The target is a RusA family crossover junction endodeoxyribonuclease from Nocardiaceae.

Target sequence: MIQFFVAGHVGPQGSKSYKGHRGGKPVLVESSGRVKPWRAAVVAEALRHAGELLTGPVGVHAEFILPRPKSASAKAVISAARQIGDTDKLCRSTLDALSNVIYRDDCQVVDLRASKRVALPGETPGAHITITTVTEGASQ

Starting minibinder sequence: SEEDEKNTLRIRVSYIMEFKGRRYRQSLTLRYNKKRKEFIMKYEMEDATESEARENGERIFNKFLQALDVDPKDLPKVELEVRVLPARGNQ

Here is the predicted structure of the unmutated complex.
């Protein structure tokens, strides 16, 4: 079993800010000039916990902890359902980063569990990742 | 510069990872500046041959390129420096 936490703002690469419409089409402006490093952060942290490259079936569990809105009071309950970041896309980004670091290929993932929630006050956003080996057939 | 720091991703990691059935101590630093279009990795592998270090270093280098959606053809400065370090002490 491999367990670790990746700190960072979970998300797809290269997010952009919506700035309105001109000529009936959306105008997209990059939200910052900074590199959006989620997958690279996953690779770097996974390297710290990698051992032998897993070649058989694996299970992956990911708990995504989304950044808390700066305007939210410390006692507010913030719904993850209203936050940016579809859980399946977060999984895809994360599983891709783990390939050829923890396991050879995403096809080895035979059990995937994921959830997302908004960070509690003071909690570091990121993801808790657990990888397990799966034994097939012998227990039937 | 301050603007360069805002545009620079820096990663430094040391770890033990298997390569072709043996565990090796490895380390890397990555500097990626999207504005200056620079992607520079320094990779070290302990007690390996030059060929082993090059092969594994290139694999990890390509993994970070992929993770950051970097096509090396789009950048004027894409560099991988590979070093082999001697085995630690009392092997």
């Amino acid at each position: 079993m491999i367990q670790f936490f990746v700190a960072g703002h979970v998300g797809p690469q290269g997010s952009k800010s919506y700035k309105g419409h001109r000529g009936g089409k959306p105008v997209l402006v990059e939200s910052s000039g900074r590199v959006k490093p989620w997958r690279a952060a996953v690779v770097a942290e996974a390297l710290r916990h990698a051992g032998e490259l897993l070649t058989g079936p694996v299970g992956v569990h990911a708990e995504f902890i989304l950044p808390r809105p700066k305007s939210a009071s410390a006692k507010a309950v913030i719904s993850a359902a209203r936050q940016i970041g579809d859980t399946d896309k977060l999984c895809r980004s994360t599983l891709d980063a783990l390939s050829n670091v923890i396991y050879r290929d995403d096809c080895q993932v035979v059990d995937l569990r994921a959830s997302k929630r908004v960070a509690l006050p003071g909690e570091t956003p990121g993801a808790h990742i657990t990888i397990t080996t799966v034994t097939e057939g012998a227990s039937q | 510069s301050e603007e360069d720091e805002k545009n620079t991703l820096r990663i430094r990691v040391s770890y033990i990872m298997e390569f072709k059935g043996r565990r090796y101590r490895q380390s890397l630093t990555l500097r990626y500046n999207k504005k200056r279009k620079e992607f520079i990795m320094k990779y070290e592998m302990e007690d390996a041959t030059e060929s082993e270090a090059r092969e594994n270093g290139e694999r990890i280098f390509n993994k970070f390129l992929q993770a950051l959606d970097v096509d090396p053809k789009d950048l004027p400065k894409v560099e991988l420096e590979v070093r082999v370090l001697p085995a630690r002490g009392n092997q």

Every structure and every change in binding here comes from prediction, not measurement.

We begin with Arg23 to Ala, on the binder's second strand, where the arginine only grazes the target's Gly51 and Glu52. This variant is expected to bind about as avidly as the starting design, which remains the current lead. Alanine makes no lasting contact, and the arginine apparently contributes little.

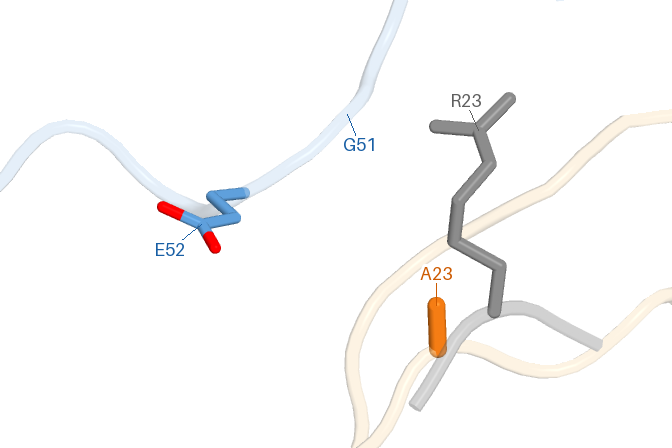
Arg23 to Ala, with the old side chain in gray, the new one in orange, and the target's Gly51 and Glu52 in blue. Here and below, any dashes link polar atoms that lie close in one sampled model; only those that persist from model to model count as bonds in the text.

Next is Ala67 to Trp, on the binder's second helix. The alanine rests against the target's Arg39 and hydrogen-bonds to it through its own backbone. Predicted affinity worsens sharply. No reliable bound arrangement emerges, which suggests there is no room for so large a ring.

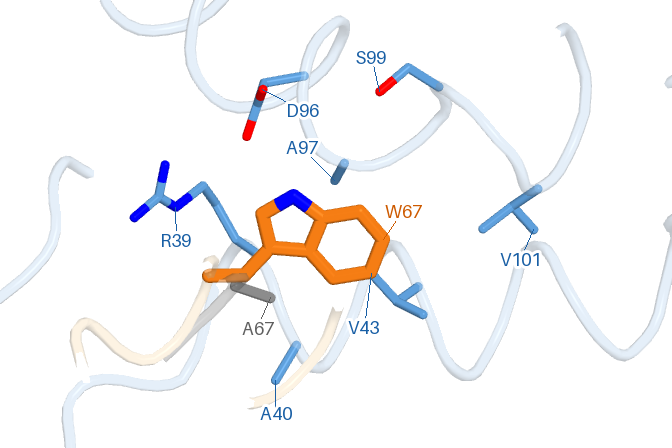
Ala67 to Trp, overlaid on the current lead's pose, with target residues including Arg39, Val43 and Asp96.

Ala67 to Tyr puts a different ring at that contact with the target's Arg39. Of the two designs, the current lead is the better predicted binder by far. Tyrosine reaches the target's Val43 and hydrogen-bonds to Asp96 and Ala97, but the binder shifts. The added contacts probably cannot repay the disturbed fit.

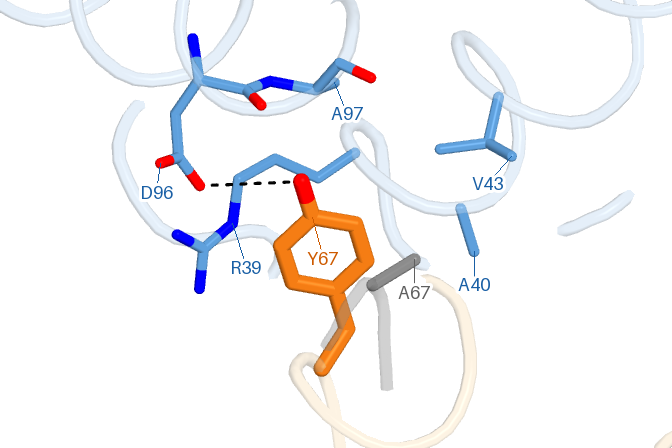
Ala67 to Tyr, with the old binder overlaid on the new pose, near the target's Arg39, Asp96 and Ala97.

One position along, Leu68 to Phe replaces a side chain lying against the target's Ala40. The variant is modelled to bind about as well as the current lead, so leucine stays. Phenylalanine adds the target's Pro37 while some contacts elsewhere disappear, perhaps an even trade.

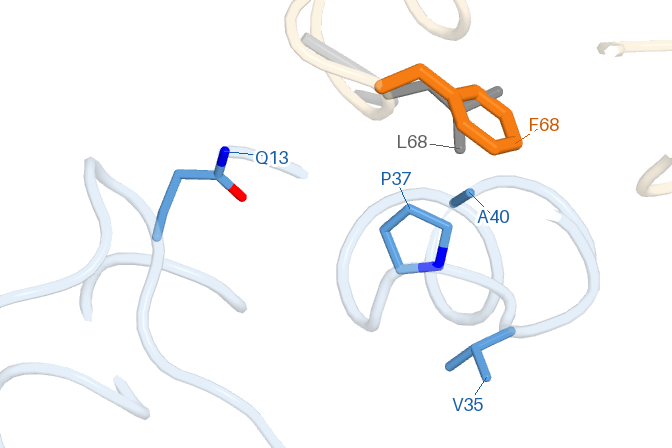
Leu68 to Phe, beside the target's Pro37 and Ala40.

On the binder's first strand, Tyr15 to Phe removes the hydroxyl from a ring that leans on the target's Leu47. Predicted affinity improves, and this variant becomes the current lead. The ring keeps its partner, and the binder's Leu68 and Asp69 now meet the target's Lys36, although Asp69 loses its salt bridge to the target's Arg39. A wholly nonpolar ring may suit the leucine surface better.

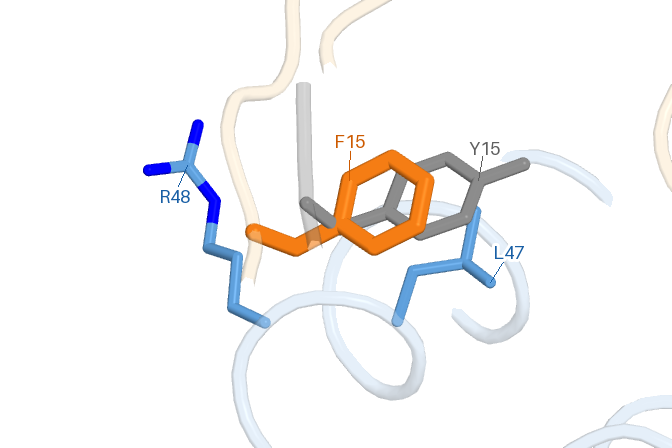
Tyr15 to Phe, beside the target's Leu47 and Arg48.

With Phe15 in place, Ala67 to Leu enlarges the binder's side chain facing the target's Arg39. The prediction strongly favors the current lead. Leucine adds contacts with the target's Val43, Asp96 and Ala97, but the binder's Phe64 loses the target's Ala44 and Leu47. Extra bulk seems to prop the helix away from the surface.

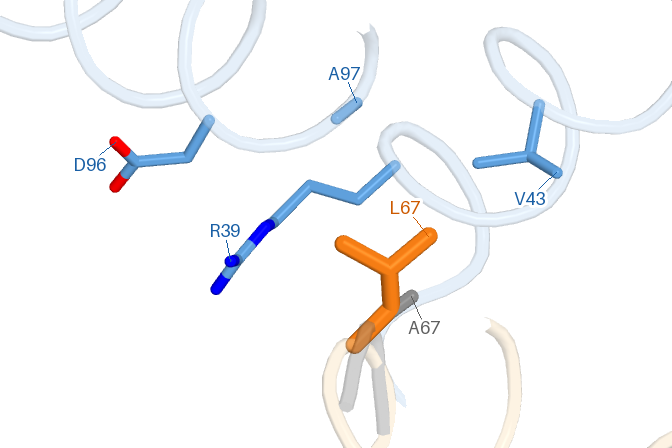
Ala67 to Leu, with the old binder overlaid on the new pose, near the target's Arg39, Val43, Asp96 and Ala97.

Phe64 to Val shrinks a residue on the same binder helix that spans the target's Ala40, Val43, Ala44 and Leu47. The variant is expected to bind far less avidly than the current lead. It finds no dependable pose, probably because valine is too short to cover this hydrophobic patch and is also a poor helix former.

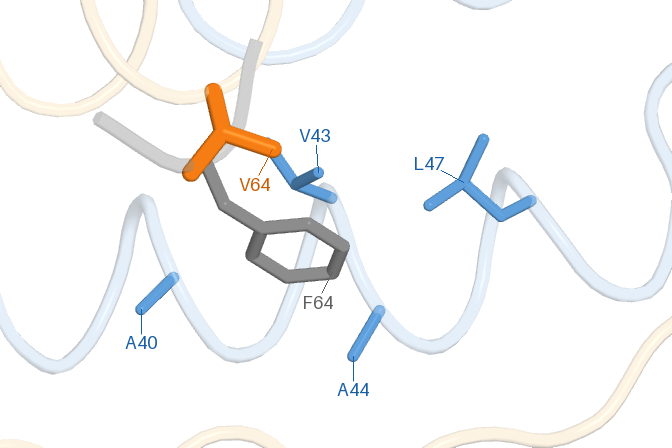
Phe64 to Val, with the target's Ala40, Val43, Ala44 and Leu47.

Ala67 to Gln and Leu68 to Gln come together. The alanine touches the target's Arg39, and the leucine its Lys36 and Ala40. Computed affinity falls steeply. The glutamines hydrogen-bond to the target's Asp96 and the backbone of its Lys36, but binder position 68 lets go of Ala40. Crowding, lost hydrophobic contact or both could be responsible.

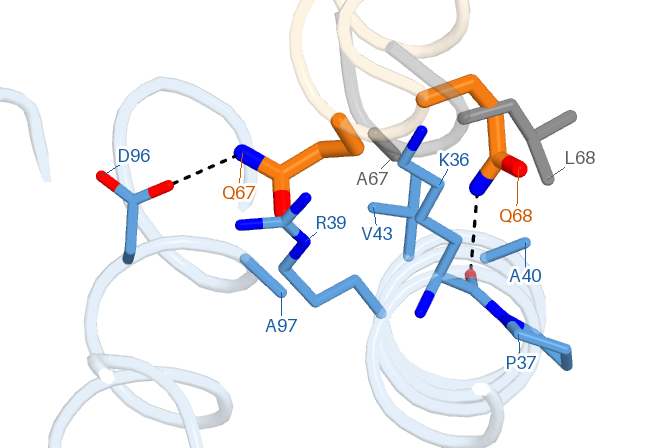
Ala67 to Gln and Leu68 to Gln, near the target's Lys36, Arg39, Ala40 and Asp96.

Back on the binder's first strand, Arg12 to Pro replaces a residue that only brushes the target's Arg48. Here the variant is the better predicted binder, and it becomes the current lead. The backbone of Pro12 accepts a hydrogen bond from that arginine. Proline may hold the backbone in a useful shape, and removing a positive charge near another may also help.

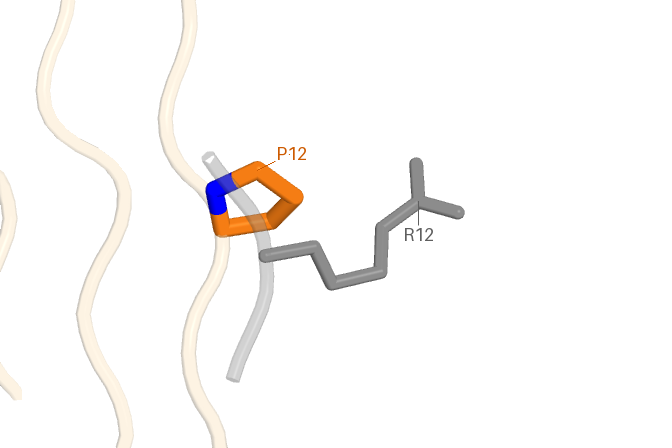
Arg12 to Pro, with no target residue near enough to draw.

Ile60 to Thr alters a residue on the binder's second helix that sits against the target's Leu47. The variant is predicted to bind much more weakly than the current lead. Threonine scarcely reaches the leucine, and the binder's Met17 loses touch with it too. The smaller, more polar side chain likely loosens a hydrophobic cluster.

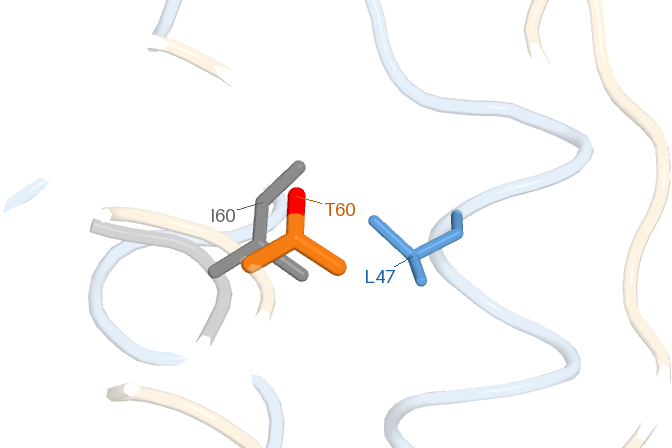
Ile60 to Thr, beside the target's Leu47.

Ser14 to Asn and Glu18 to Pro are paired on the binder's first strand. The serine skims the target's Arg48, while the glutamate touches its Gly51 and Glu52 and hydrogen-bonds to the latter's backbone. Predicted affinity rises, and both mutations join the current lead. Asn14 stays marginal, and Pro18 keeps the packing without the hydrogen bond. Relief of repulsion between the two glutamates is plausible, but neither mutation is tested alone.

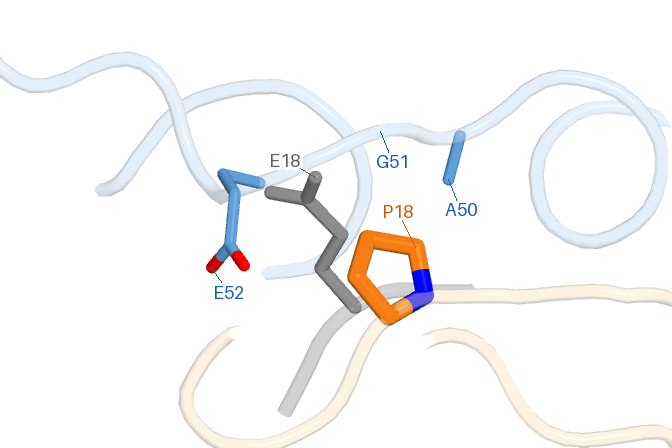
Glu18 to Pro, beside the target's Ala50, Gly51 and Glu52.

Between those positions, Ile16 to Thr changes a residue in faint contact with the target's Leu47 and Ala50. Neither design is the clearly better predicted binder, so isoleucine stays. Threonine just grazes Ala50. The same substitution is costly at binder position 60, probably because that isoleucine does real packing against the target.

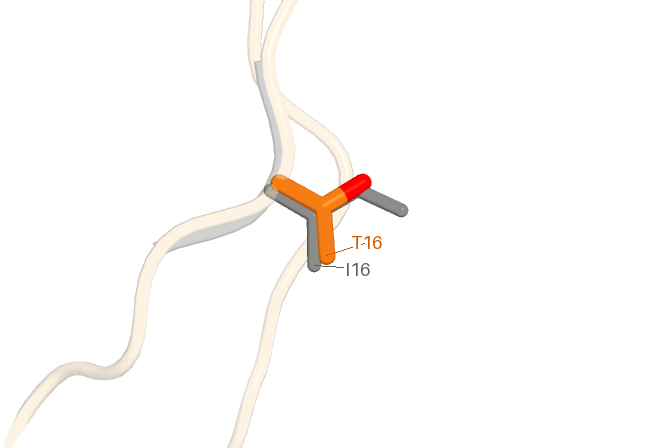
Ile16 to Thr, with no target residue close enough to show.

Leu28 to Ser, on the binder's second strand, is combined with Leu68 to Arg. Leu28 hardly meets the target's Leu47, whereas Leu68 lies against its Lys36 and Ala40. The variant is expected to bind far less avidly than the current lead, and no trustworthy pose results. Serine might weaken the binder's fold, or arginine might be repelled by the target's Lys36 and Arg39; the effects cannot be separated.

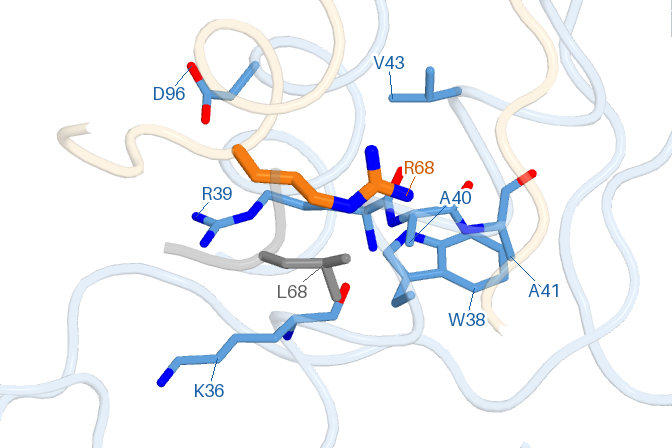
Leu68 to Arg, overlaid on the current lead's pose, with target residues including Lys36, Arg39 and Ala40.

Ala67 to Glu introduces a negative charge where the binder's alanine meets the target's Arg39. Modelled affinity drops heavily. Glutamate does form a salt bridge with the arginine, but the binder shifts and loses contacts with the target's Arg48, Glu52 and Asp96. Size appears to matter more here than complementary charge.

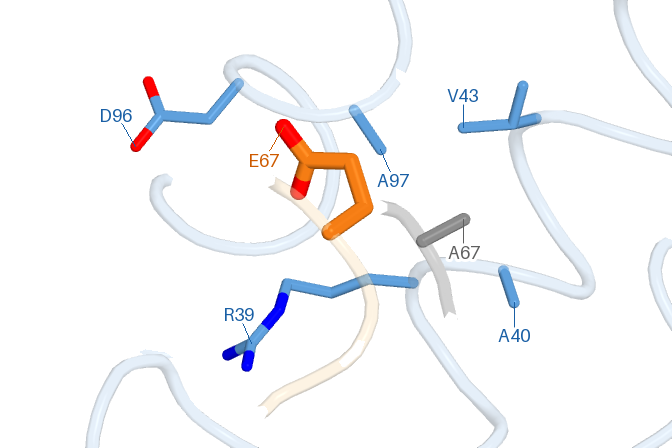
Ala67 to Glu, near the target's Arg39, Val43 and Ala97.

Asn14 to Arg revisits a binder position at the fringe of the target's Arg48. The prediction favors neither design, and the current lead stands. The new arginine makes equally slight contact, so this side chain probably has little influence on the interface.

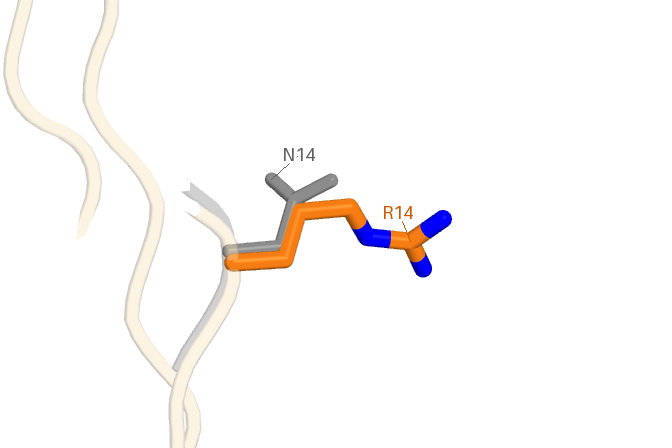
Asn14 to Arg, with no target residue within drawing range.

Phe15 to Gln and Gln66 to Lys change the binder's strand and helix at once. Phe15 covers the target's Leu47 and Arg48, and Gln66 hydrogen-bonds to its Asp96. The variant is predicted to bind much less tightly than the current lead. Gln15 trades packing against Leu47 for a hydrogen bond to its backbone, and Lys66 gives up the bond to Asp96. Losing the ring is a plausible cause, though either mutation could contribute.

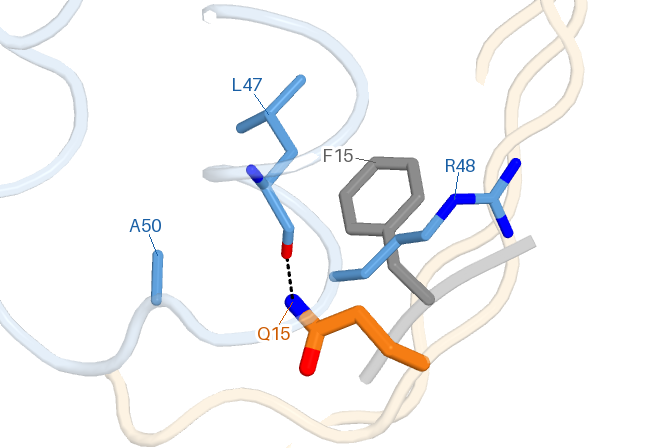
Phe15 to Gln, beside the target's Leu47, Arg48 and Ala50.

Gln66 to Glu changes that binder partner of the target's Asp96 on its own. Predicted affinity is essentially maintained, and glutamine stays. Glutamate loses the hydrogen bond and only brushes the target's Arg39. The bond therefore seems dispensable, although this does not tell us what lysine alone would do.

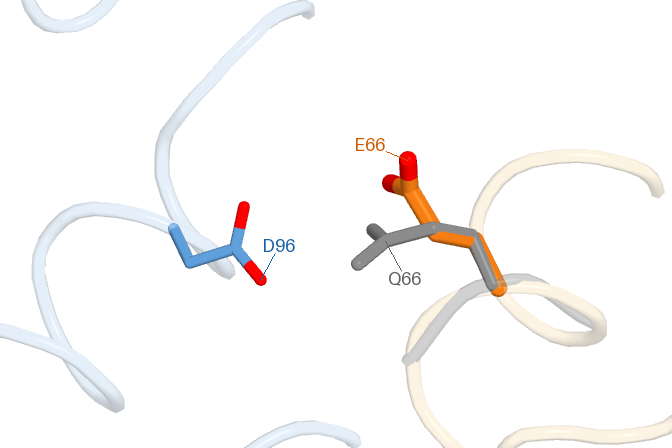
Gln66 to Glu, beside the target's Asp96.

Arg22 to Lys alters a residue on the binder's second strand that has no persistent contact with the target. Neither design comes out ahead in predicted binding, so the current lead is kept. Lysine also stays clear of the target and preserves the charge, which likely explains the tie.

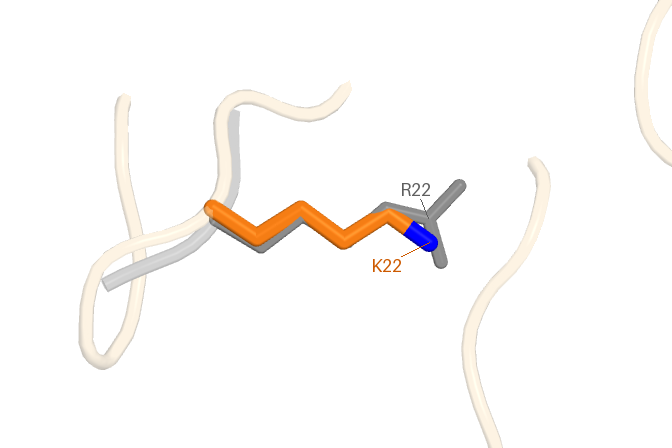
Arg22 to Lys, with no target residue near enough to appear.

The best design overall carries Arg12 to Pro, Ser14 to Asn, Tyr15 to Phe and Glu18 to Pro. It is predicted to bind far better than the starting design, with a confidently modelled interface.

Final sequence: SEEDEKNTLRIPVNFIMPFKGRRYRQSLTLRYNKKRKEFIMKYEMEDATESEARENGERIFNKFLQALDVDPKDLPKVELEVRVLPARGNQ

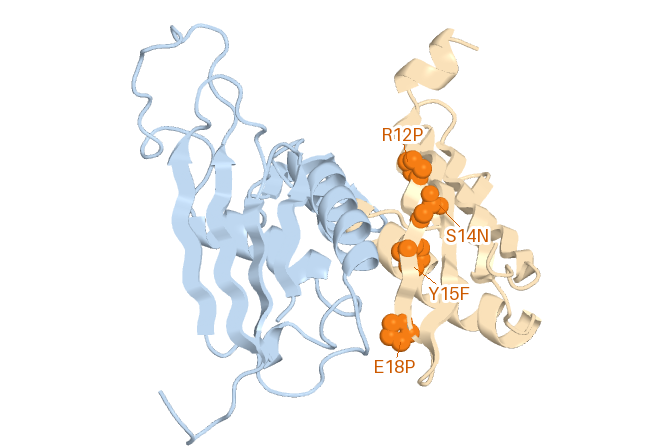
The whole final complex, with the target in pale blue, the binder in pale orange, and side chains that differ from the start as orange spheres.

The predictions favor a binder that covers the target's helical face from Ala40 to Leu47 with nonpolar side chains. On the binder, that means a large ring at 64, isoleucine at 60, phenylalanine in preference to tyrosine at 15, and leucine or phenylalanine at 68. Binder position 67 should stay as small as alanine. The binder's Val13 and Met17 extend the packing, and its Arg59 and Lys63 hydrogen-bond to the target's stretch from Asp96 to Asn100, though none of these four is varied.

Along the binder's first strand, the favored design has proline at 12 and, together with Asn14, at 18, replacing like charges near the target's Arg48 and Glu52. Binder positions 14, 16, 22, 23 and 66 tolerate the single mutations tried. The predictions argue against shrinking the main hydrophobic contacts or making them polar, and against added bulk at 67, even when it brings a new hydrogen bond or salt bridge.